The target is a DNA-binding MarR family transcriptional regulator from Actinomycetes, or possibly one domain of it: MLQKNTTKRIGYWLLHLHQQFDAATGALLHEQRLTRRDWQILHALQIGLGSVAELDAAFAPFLVADGARTYQPIVDDFTARGWVESAGAALRLTAAGEAAHERAEALVNAHADDSLRGITEEEFLAANAVLAKISANIDTD

The starting design is a 65-residue minibinder: MKELSKERLKELLLKYIERKGLKNREDVLIDIAFNGIDNPYIVEAYRTLSDEEIDNILKKVEEKR

The predicted pose of the binder on its target:
Amino acid sequence: MLQKNTTKRIGYWLLHLHQQFDAATGALLHEQRLTRRDWQILHALQIGLGSVAELDAAFAPFLVADGARTYQPIVDDFTARGWVESAGAALRLTAAGEAAHERAEALVNAHADDSLRGITEEEFLAANAVLAKISANIDTD
Amino acid sequence: MKELSKERLKELLLKYIERKGLKNREDVLIDIAFNGIDNPYIVEAYRTLSDEEIDNILKKVEEKR
Repeated sequence: MLQKNTTKRIGYWLLHLHQQFDAATGALLHEQRLTRRDWQILHALQIGLGSVAELDAAFAPFLVADGARTYQPIVDDFTARGWVESAGAALRLTAAGEAAHERAEALVNAHADDSLRGITEEEFLAANAVLAKISANIDTD
Repeated sequence: MKELSKERLKELLLKYIERKGLKNREDVLIDIAFNGIDNPYIVEAYRTLSDEEIDNILKKVEEKR
């Protein structure tokens, strides 16, 4: 639905899309018994972050919003599931953890691909550039 | 809360580029547009590192092929 009389206002689509992505991503990840944050931590470990300290640093903007001081509890849960092993502070994914990551990534990627059906890369990049400019214009500094 | 060092960001971006098969800065930008929400440390790397530093990382990955 296009917004009449509000072509300079983008808030309907921003709120609506945010809610849609959160709901869809949450549902997909719940089938794998993961929260969105769980997925992000699992993915970071697969990429190569190797300690809780690094995870806390990498996701620092989200800790306050999550009401957390550390993501140690997520790592503890992954360890209990057999997905993560540790040597002191060093963390590694097990074979089971790699498999869990692969399943979650496939679902996330398929949803992302589906949401962009019929949209060219040029269109997608242009939309992101516009949003970035709007964000810069709103910045009060 | 500690921030990731610039050196660590370079290492993570290198691993990321290698795993994703990214070939140039345009590929990195496109990937961040799709995947940055789930990879805040890669977004931070892209924003923190200079174009020259990113080009050097891309060159290192290419040399591994």

The site is mostly helical. The binder's opening loop and first helix lie against target I47, G48, L49, E54 and A57. Its second helix runs from a hydrophobic patch around target L116, F124 and L125 to hydrogen bonds with target W39 and Q40, and its third helix begins against target F59 and F62. Every structure and every change in binding described here is a computed prediction, not a measurement. Each step alters the best design so far, called the parent.

Would K2Y with R8Y hurt how this binder sticks to the target? Yes, the pair is predicted to hurt. Binder R8, in the first helix, forms a salt bridge with target E54 and a hydrogen bond to the backbone of target G48. Tyrosine hydrogen-bonds to E54 but gives up both the charge pairing and the backbone bond. Closer contact between binder Y2 and target A57 apparently cannot compensate, so the parent stays.

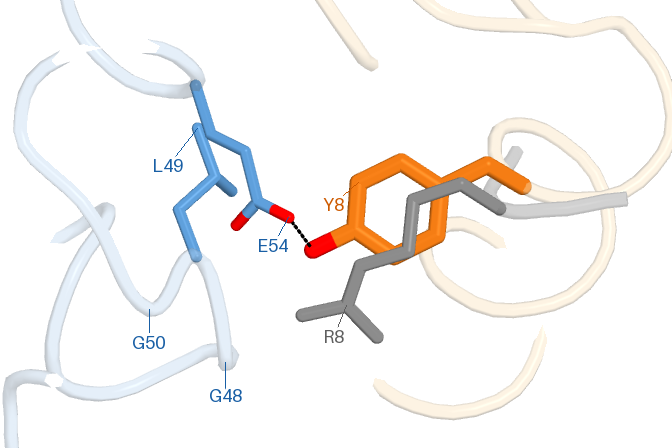
R8Y near target G48, L49 and E54, with the old side chain gray, the new one orange and target residues blue. In every panel, a dashed line is a polar contact in that particular model; a bond that most other predictions lack is treated as absent in the text.

On a budget that covers only improved binders, does R8E with Y41F qualify? It doesn't; predicted binding falls sharply. The variant cannot be placed reliably, so any explanation rests on the parent. Glutamate would put a negative charge beside target E54. Phenylalanine would remove the hydroxyl from binder Y41, which sits among target A44, L49, A58 and F59. Repulsion seems the likelier problem, but the two effects are not separated.

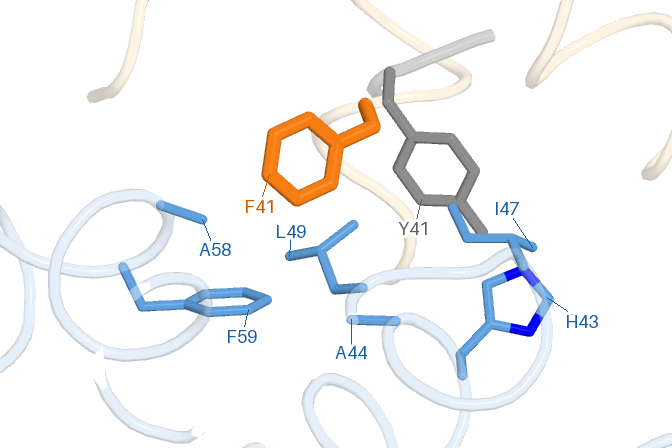
Y41F among target A44, L49, A58 and F59.

Does L12V with K15D impair binding? Yes, predicted binding is badly impaired, and the bound arrangement becomes uncertain. In the parent's first helix, L12 rests on target L49, while K15 grazes target I47 and G48. Valine may be too short to reach L49, and aspartate would bring a carboxylate near a nonpolar surface. Both are also poorer helix formers than the residues they replace.

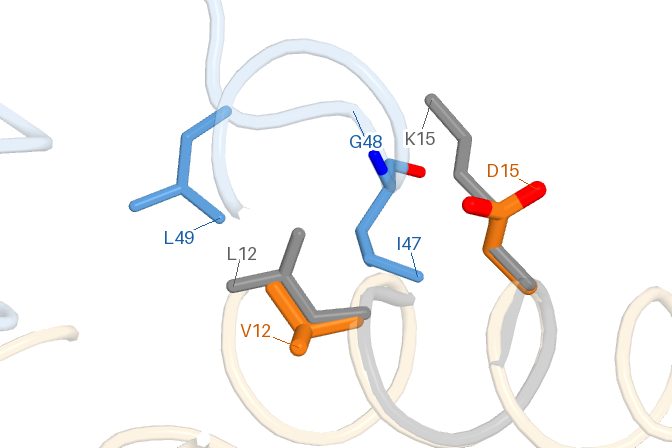
L12V and K15D, laid onto the parent's pose, beside target I47, G48 and L49.

What is the effect of R8K with I30E? Unfavourable: modelled binding suffers, and no dependable structure of the complex emerges. Lysine keeps the charge of binder R8 but may not bridge target E54 and G48 as arginine's broad tip does. In the second helix, binder I30 lies against target E121 and L125, where glutamate would probably trade hydrophobic contact for repulsion.

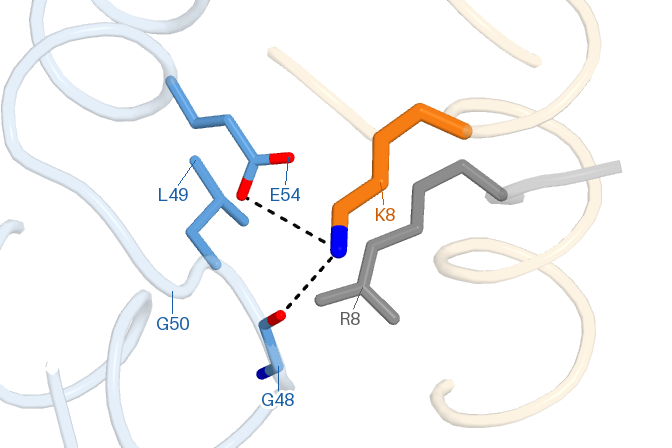
R8K beside target G48, G50 and E54.

In the computational model, does E3I with F34L tighten or loosen the complex? Neither; it is about unchanged, and the parent is kept. Binder position 3 only brushes target A57 either way. Leucine at binder position 34 keeps contact with target F124 but loses target L116, and binder E26 ends up near the like-charged target E121. The aromatic ring appears dispensable.

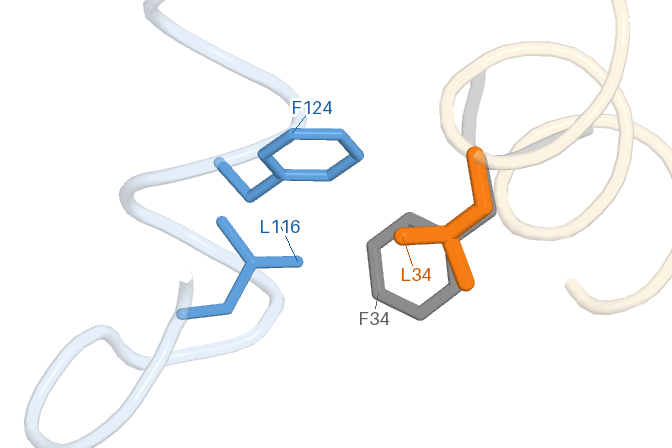
F34L next to target L116 and F124.

Would L12H with Y41L hurt the binder's grip? Yes, it is expected to hurt a great deal, leaving no trustworthy pose. Binder L12 and Y41, from the first and third helices, both touch target L49 in the parent. A polar histidine and a smaller leucine could together undo the packing around that residue.

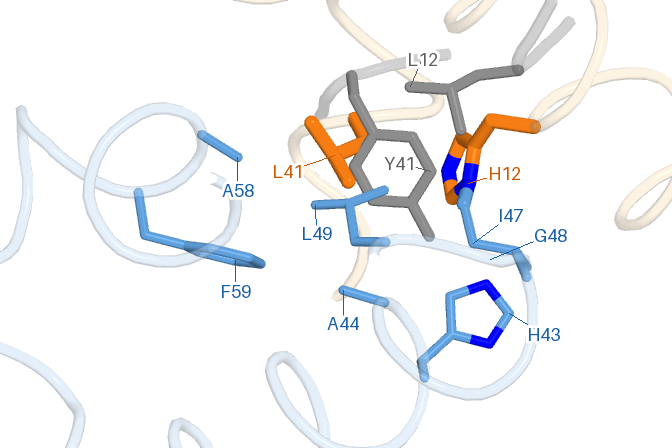
Y41L and L12H around target A44, L49, A58 and F59.

If only gains are worth paying for, does L12I with Y16H make the cut? It doesn't; predicted binding drops steeply. The parent's L12 and Y16 cover target L49 and I47, respectively. Isoleucine branches closer to the backbone than leucine, and histidine offers less nonpolar surface than tyrosine. Either might spoil the fit, but the variant's placement is too uncertain to tell.

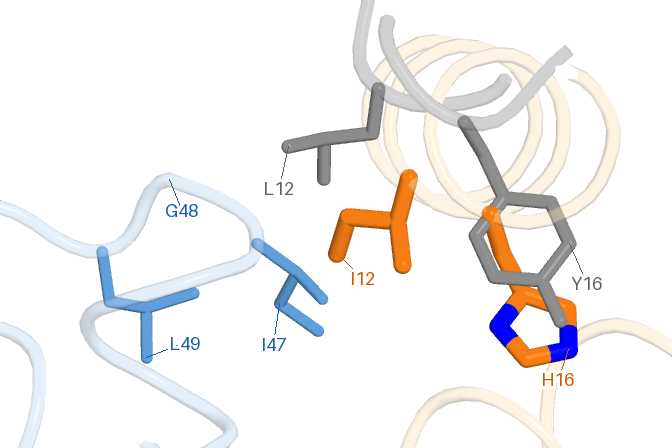
L12I and Y16H beside target I47, G48 and L49.

Does R19Y impair binding? No, it greatly improves predicted binding. Binder R19, in the first helix, lies against target Q46 and I47 and hydrogen-bonds to their backbone. Tyrosine gives up those bonds but keeps the packing, and it also reaches target E105, resting on it and forming a hydrogen bond. A rigid ring with a polar tip seems to suit this spot, even though binder I37 and N39 lose their hydrogen bonds to target Q40 and H43. This variant becomes the parent.

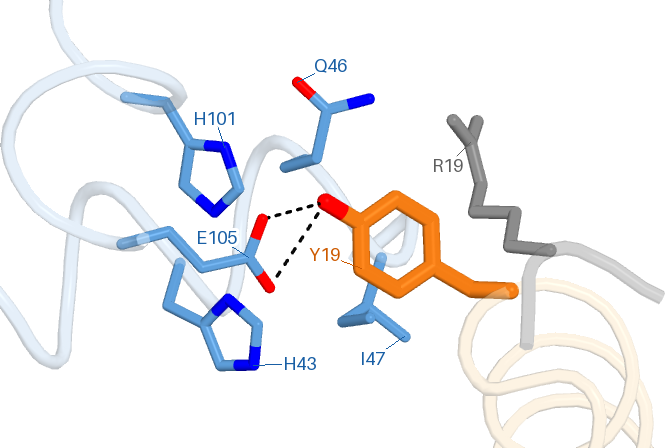
R19Y among target Q46, I47, H101 and E105.

How is the effect of L4Y best characterised? Strongly unfavourable: modelled binding suffers. Binder L4, in the opening loop, nestles against target E54, A57 and A58. Tyrosine hydrogen-bonds to the backbone of E54 but packs only against A57. Farther away, binder N39 regains its bond to target H43, while binder I30 and P40 lose contact with target F124 and F62. The ring may be too bulky here, shifting the binder.

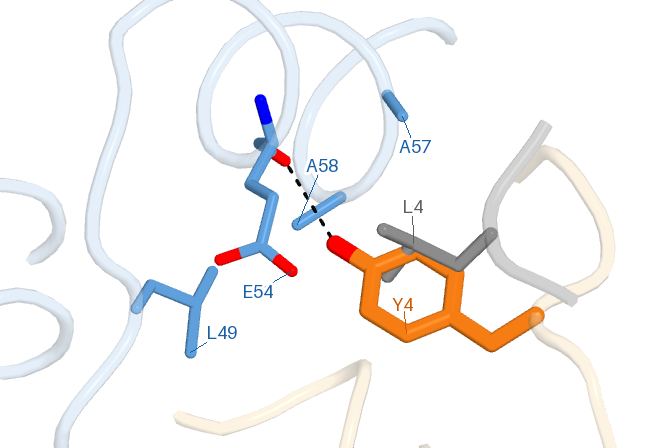
L4Y against target E54, A57 and A58.

Does Y19N with P40V tighten or loosen the modelled complex? It loosens it considerably. Asparagine at binder position 19 still touches target I47 but loses target Q46 and E105. Valine at binder position 40 meets target F59 and F62, as proline does, so the loss of tyrosine is the likelier cause. Restored hydrogen bonds to target Q40 and H43 do not rescue the variant.

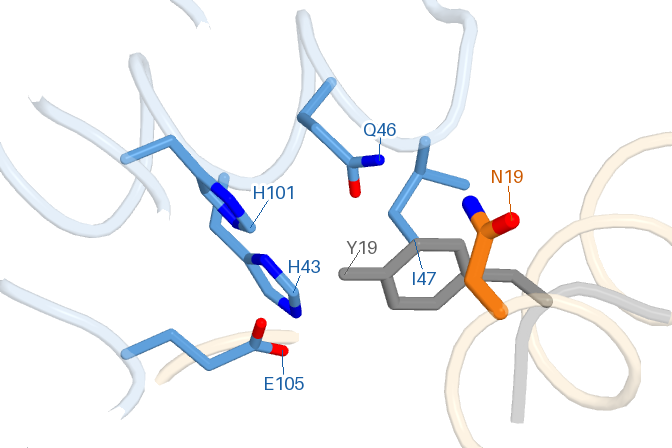
Y19N near target Q46, I47 and E105.

Would R8S with D38N hurt how the binder holds on? Yes, it is predicted to hurt severely, and the docking becomes unreliable. In the parent, second-helix D38 forms a salt bridge with target R36 and hydrogen bonds with target W39 and Q40. Asparagine lacks its charge, and serine lacks the charge and reach of binder R8, so this step probably removes salt bridges from both helices.

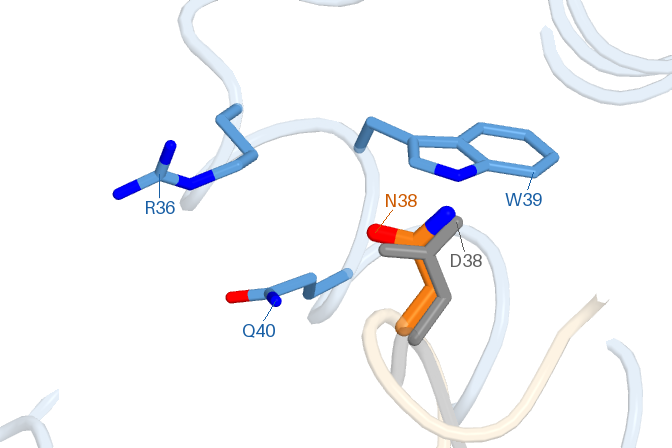
D38N beside target R36, W39 and Q40.

With funds only for tighter binders, does Y41D qualify? It doesn't; computed binding goes far down. Binder Y41 fills the space among target A44, L49, A58 and F59, whereas aspartate scarcely reaches L49 and A58. New contacts from binder M1 and L12 do not make up for it. Because this substitution comes alone, it is good evidence that a short, charged side chain is a poor match for this nonpolar patch.

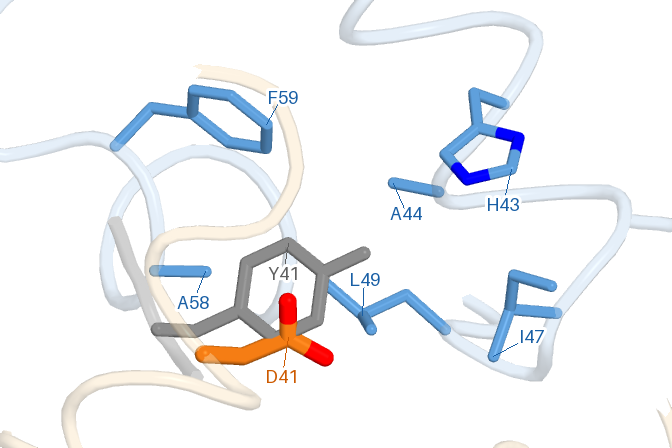
Y41D among target A44, L49, A58 and F59.

Does R8N with Y19V impair binding? Yes, heavily, according to the prediction. Binder N8 has no lasting contact with the target, so the links to target G48 and E54 disappear. Binder V19 retains target I47 but loses Q46 and E105. Both side chains look too short, and added packing between binder D38 and target W39 does not offset the losses.

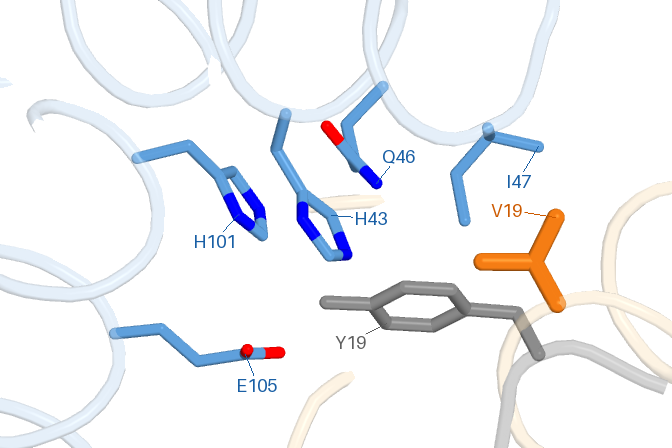
Y19V near target Q46, I47 and E105.

What does N39I with E44K do to binding? The effect is favourable: predicted binding improves, and both substitutions join the parent. The contacts do not really explain why. Binder position 39, in the loop before the third helix, only skims target H43 before and after, and binder position 44 stays clear of the target. Binder I37 does recover its backbone hydrogen bond to target Q40, perhaps through a small local adjustment.

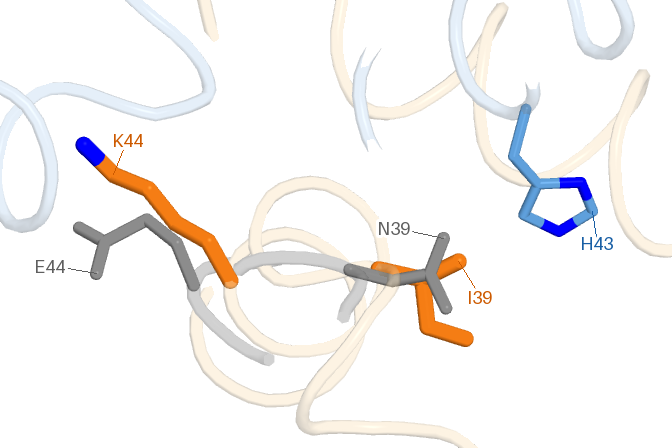
N39I and E44K, shown with target H43.

In the model, does L4Q with F34E tighten or loosen the complex? It loosens it markedly. Binder Q4 hydrogen-bonds to target E54 but abandons the leucine's contacts with target A57 and A58. Binder E34 keeps target F124 and loses target L116. Uncovering the alanines and putting an acid on the hydrophobic patch could both contribute.

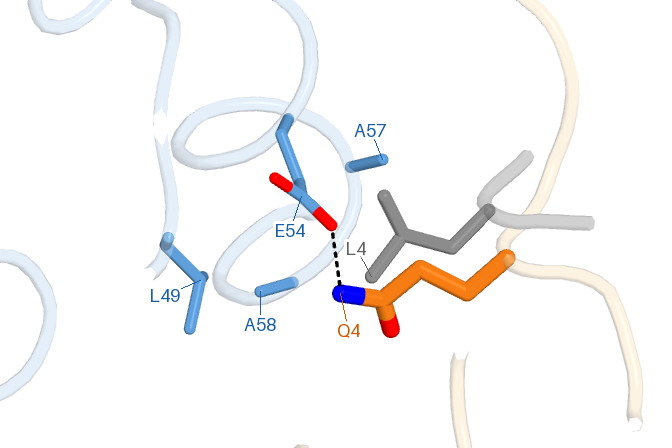
L4Q against target E54, A57 and A58.

Would R25I with I37Q hurt binding? No, the prediction shows no real effect, and neither is carried forward. Binder position 25 makes no stable contact as either residue. Binder position 37 bonds to target Q40 through its backbone, which glutamine does too, probably explaining the tolerance.

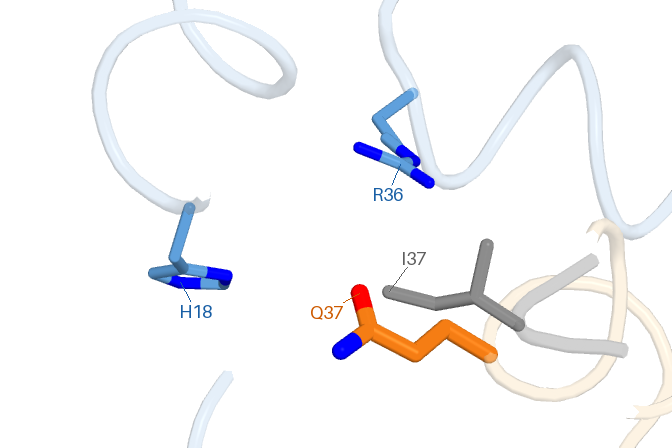
I37Q near target H18 and R36.

Does K2I with R8L earn a place in a budget reserved for improvements? It doesn't; expected binding falls a long way. Binder L8 touches target E54 but can form neither the salt bridge nor the hydrogen bond to target G48. Binder I2 gains packing against target A57, while binder L4 slips off E54. Nonpolar contact seems a poor replacement for arginine's polar bonds.

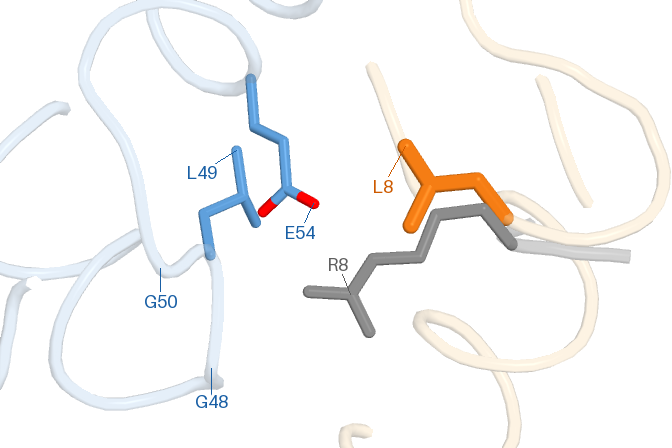
R8L beside target G48, L49 and E54.

Does F34K with N35Y impair binding? No, it improves predicted binding, and both are kept. In the second helix, binder K34 preserves the phenylalanine's contacts with target L116 and F124, presumably through its long hydrocarbon stem, and adds a salt bridge to target D113. Binder N35 has no steady partner, but Y35 hydrogen-bonds to target N109 and lies against it and target A112. Binder L29 also meets target L125, although binder E26 approaches the like-charged target E121. Either substitution, or both, could drive the gain.

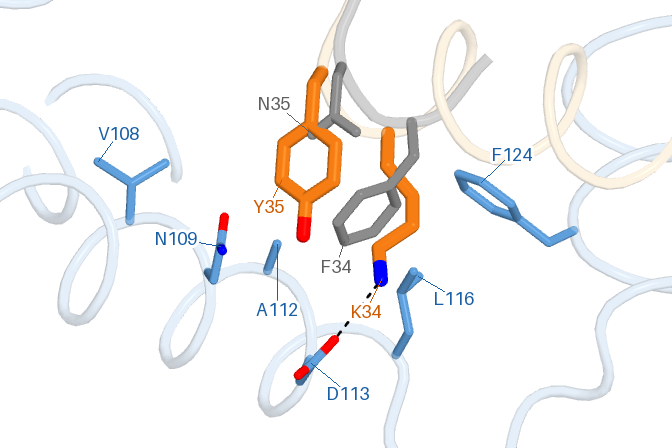
F34K and N35Y with target N109, A112, D113, L116 and F124.

The best design carries R19Y, F34K, N35Y, N39I and E44K, has a confidently modelled interface, and is predicted to bind far better than the start: MKELSKERLKELLLKYIEYKGLKNREDVLIDIAKYGIDIPYIVKAYRTLSDEEIDNILKKVEEKR

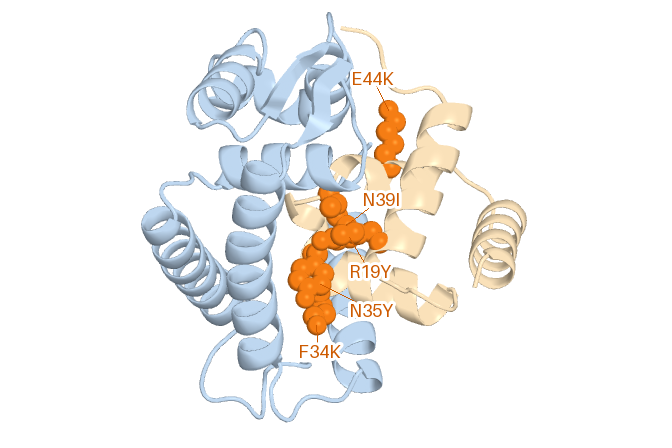
The final complex, with the target pale blue, the binder pale orange and the side chains that differ from the start as orange spheres.

The predictions favour a binder that covers the target's nonpolar surface with well-fitted side chains: L4 against target A57 and A58, L12 and Y16 over target L49 and I47, and Y41 among target A44, L49, A58 and F59. They also favour binder R8 linking target E54 and G48, and binder D38 facing target R36, W39 and Q40. The evidence for binder positions 8, 12, 16 and 38 comes only from paired substitutions, though every variant that replaces R8 or L12 fares worse.

Side chains that pack and also reach a polar partner do well. The clearest case is tyrosine at binder position 19, spanning target Q46, I47 and E105. Lysine at binder position 34 and tyrosine at 35, taken together, extend the same idea to target D113 and N109. Binder I39 and K44 are favoured as a pair for unclear reasons, while binder positions 3, 25 and 37 look tolerant.

The predictions argue against shortening binder residues 8, 19 or 41, against a bulky or polar replacement for binder L4, and against placing acids on the hydrophobic patches or near target E54, D113 and E121. A new hydrogen bond does not appear to be enough when it costs the packing or charge pairing already in place.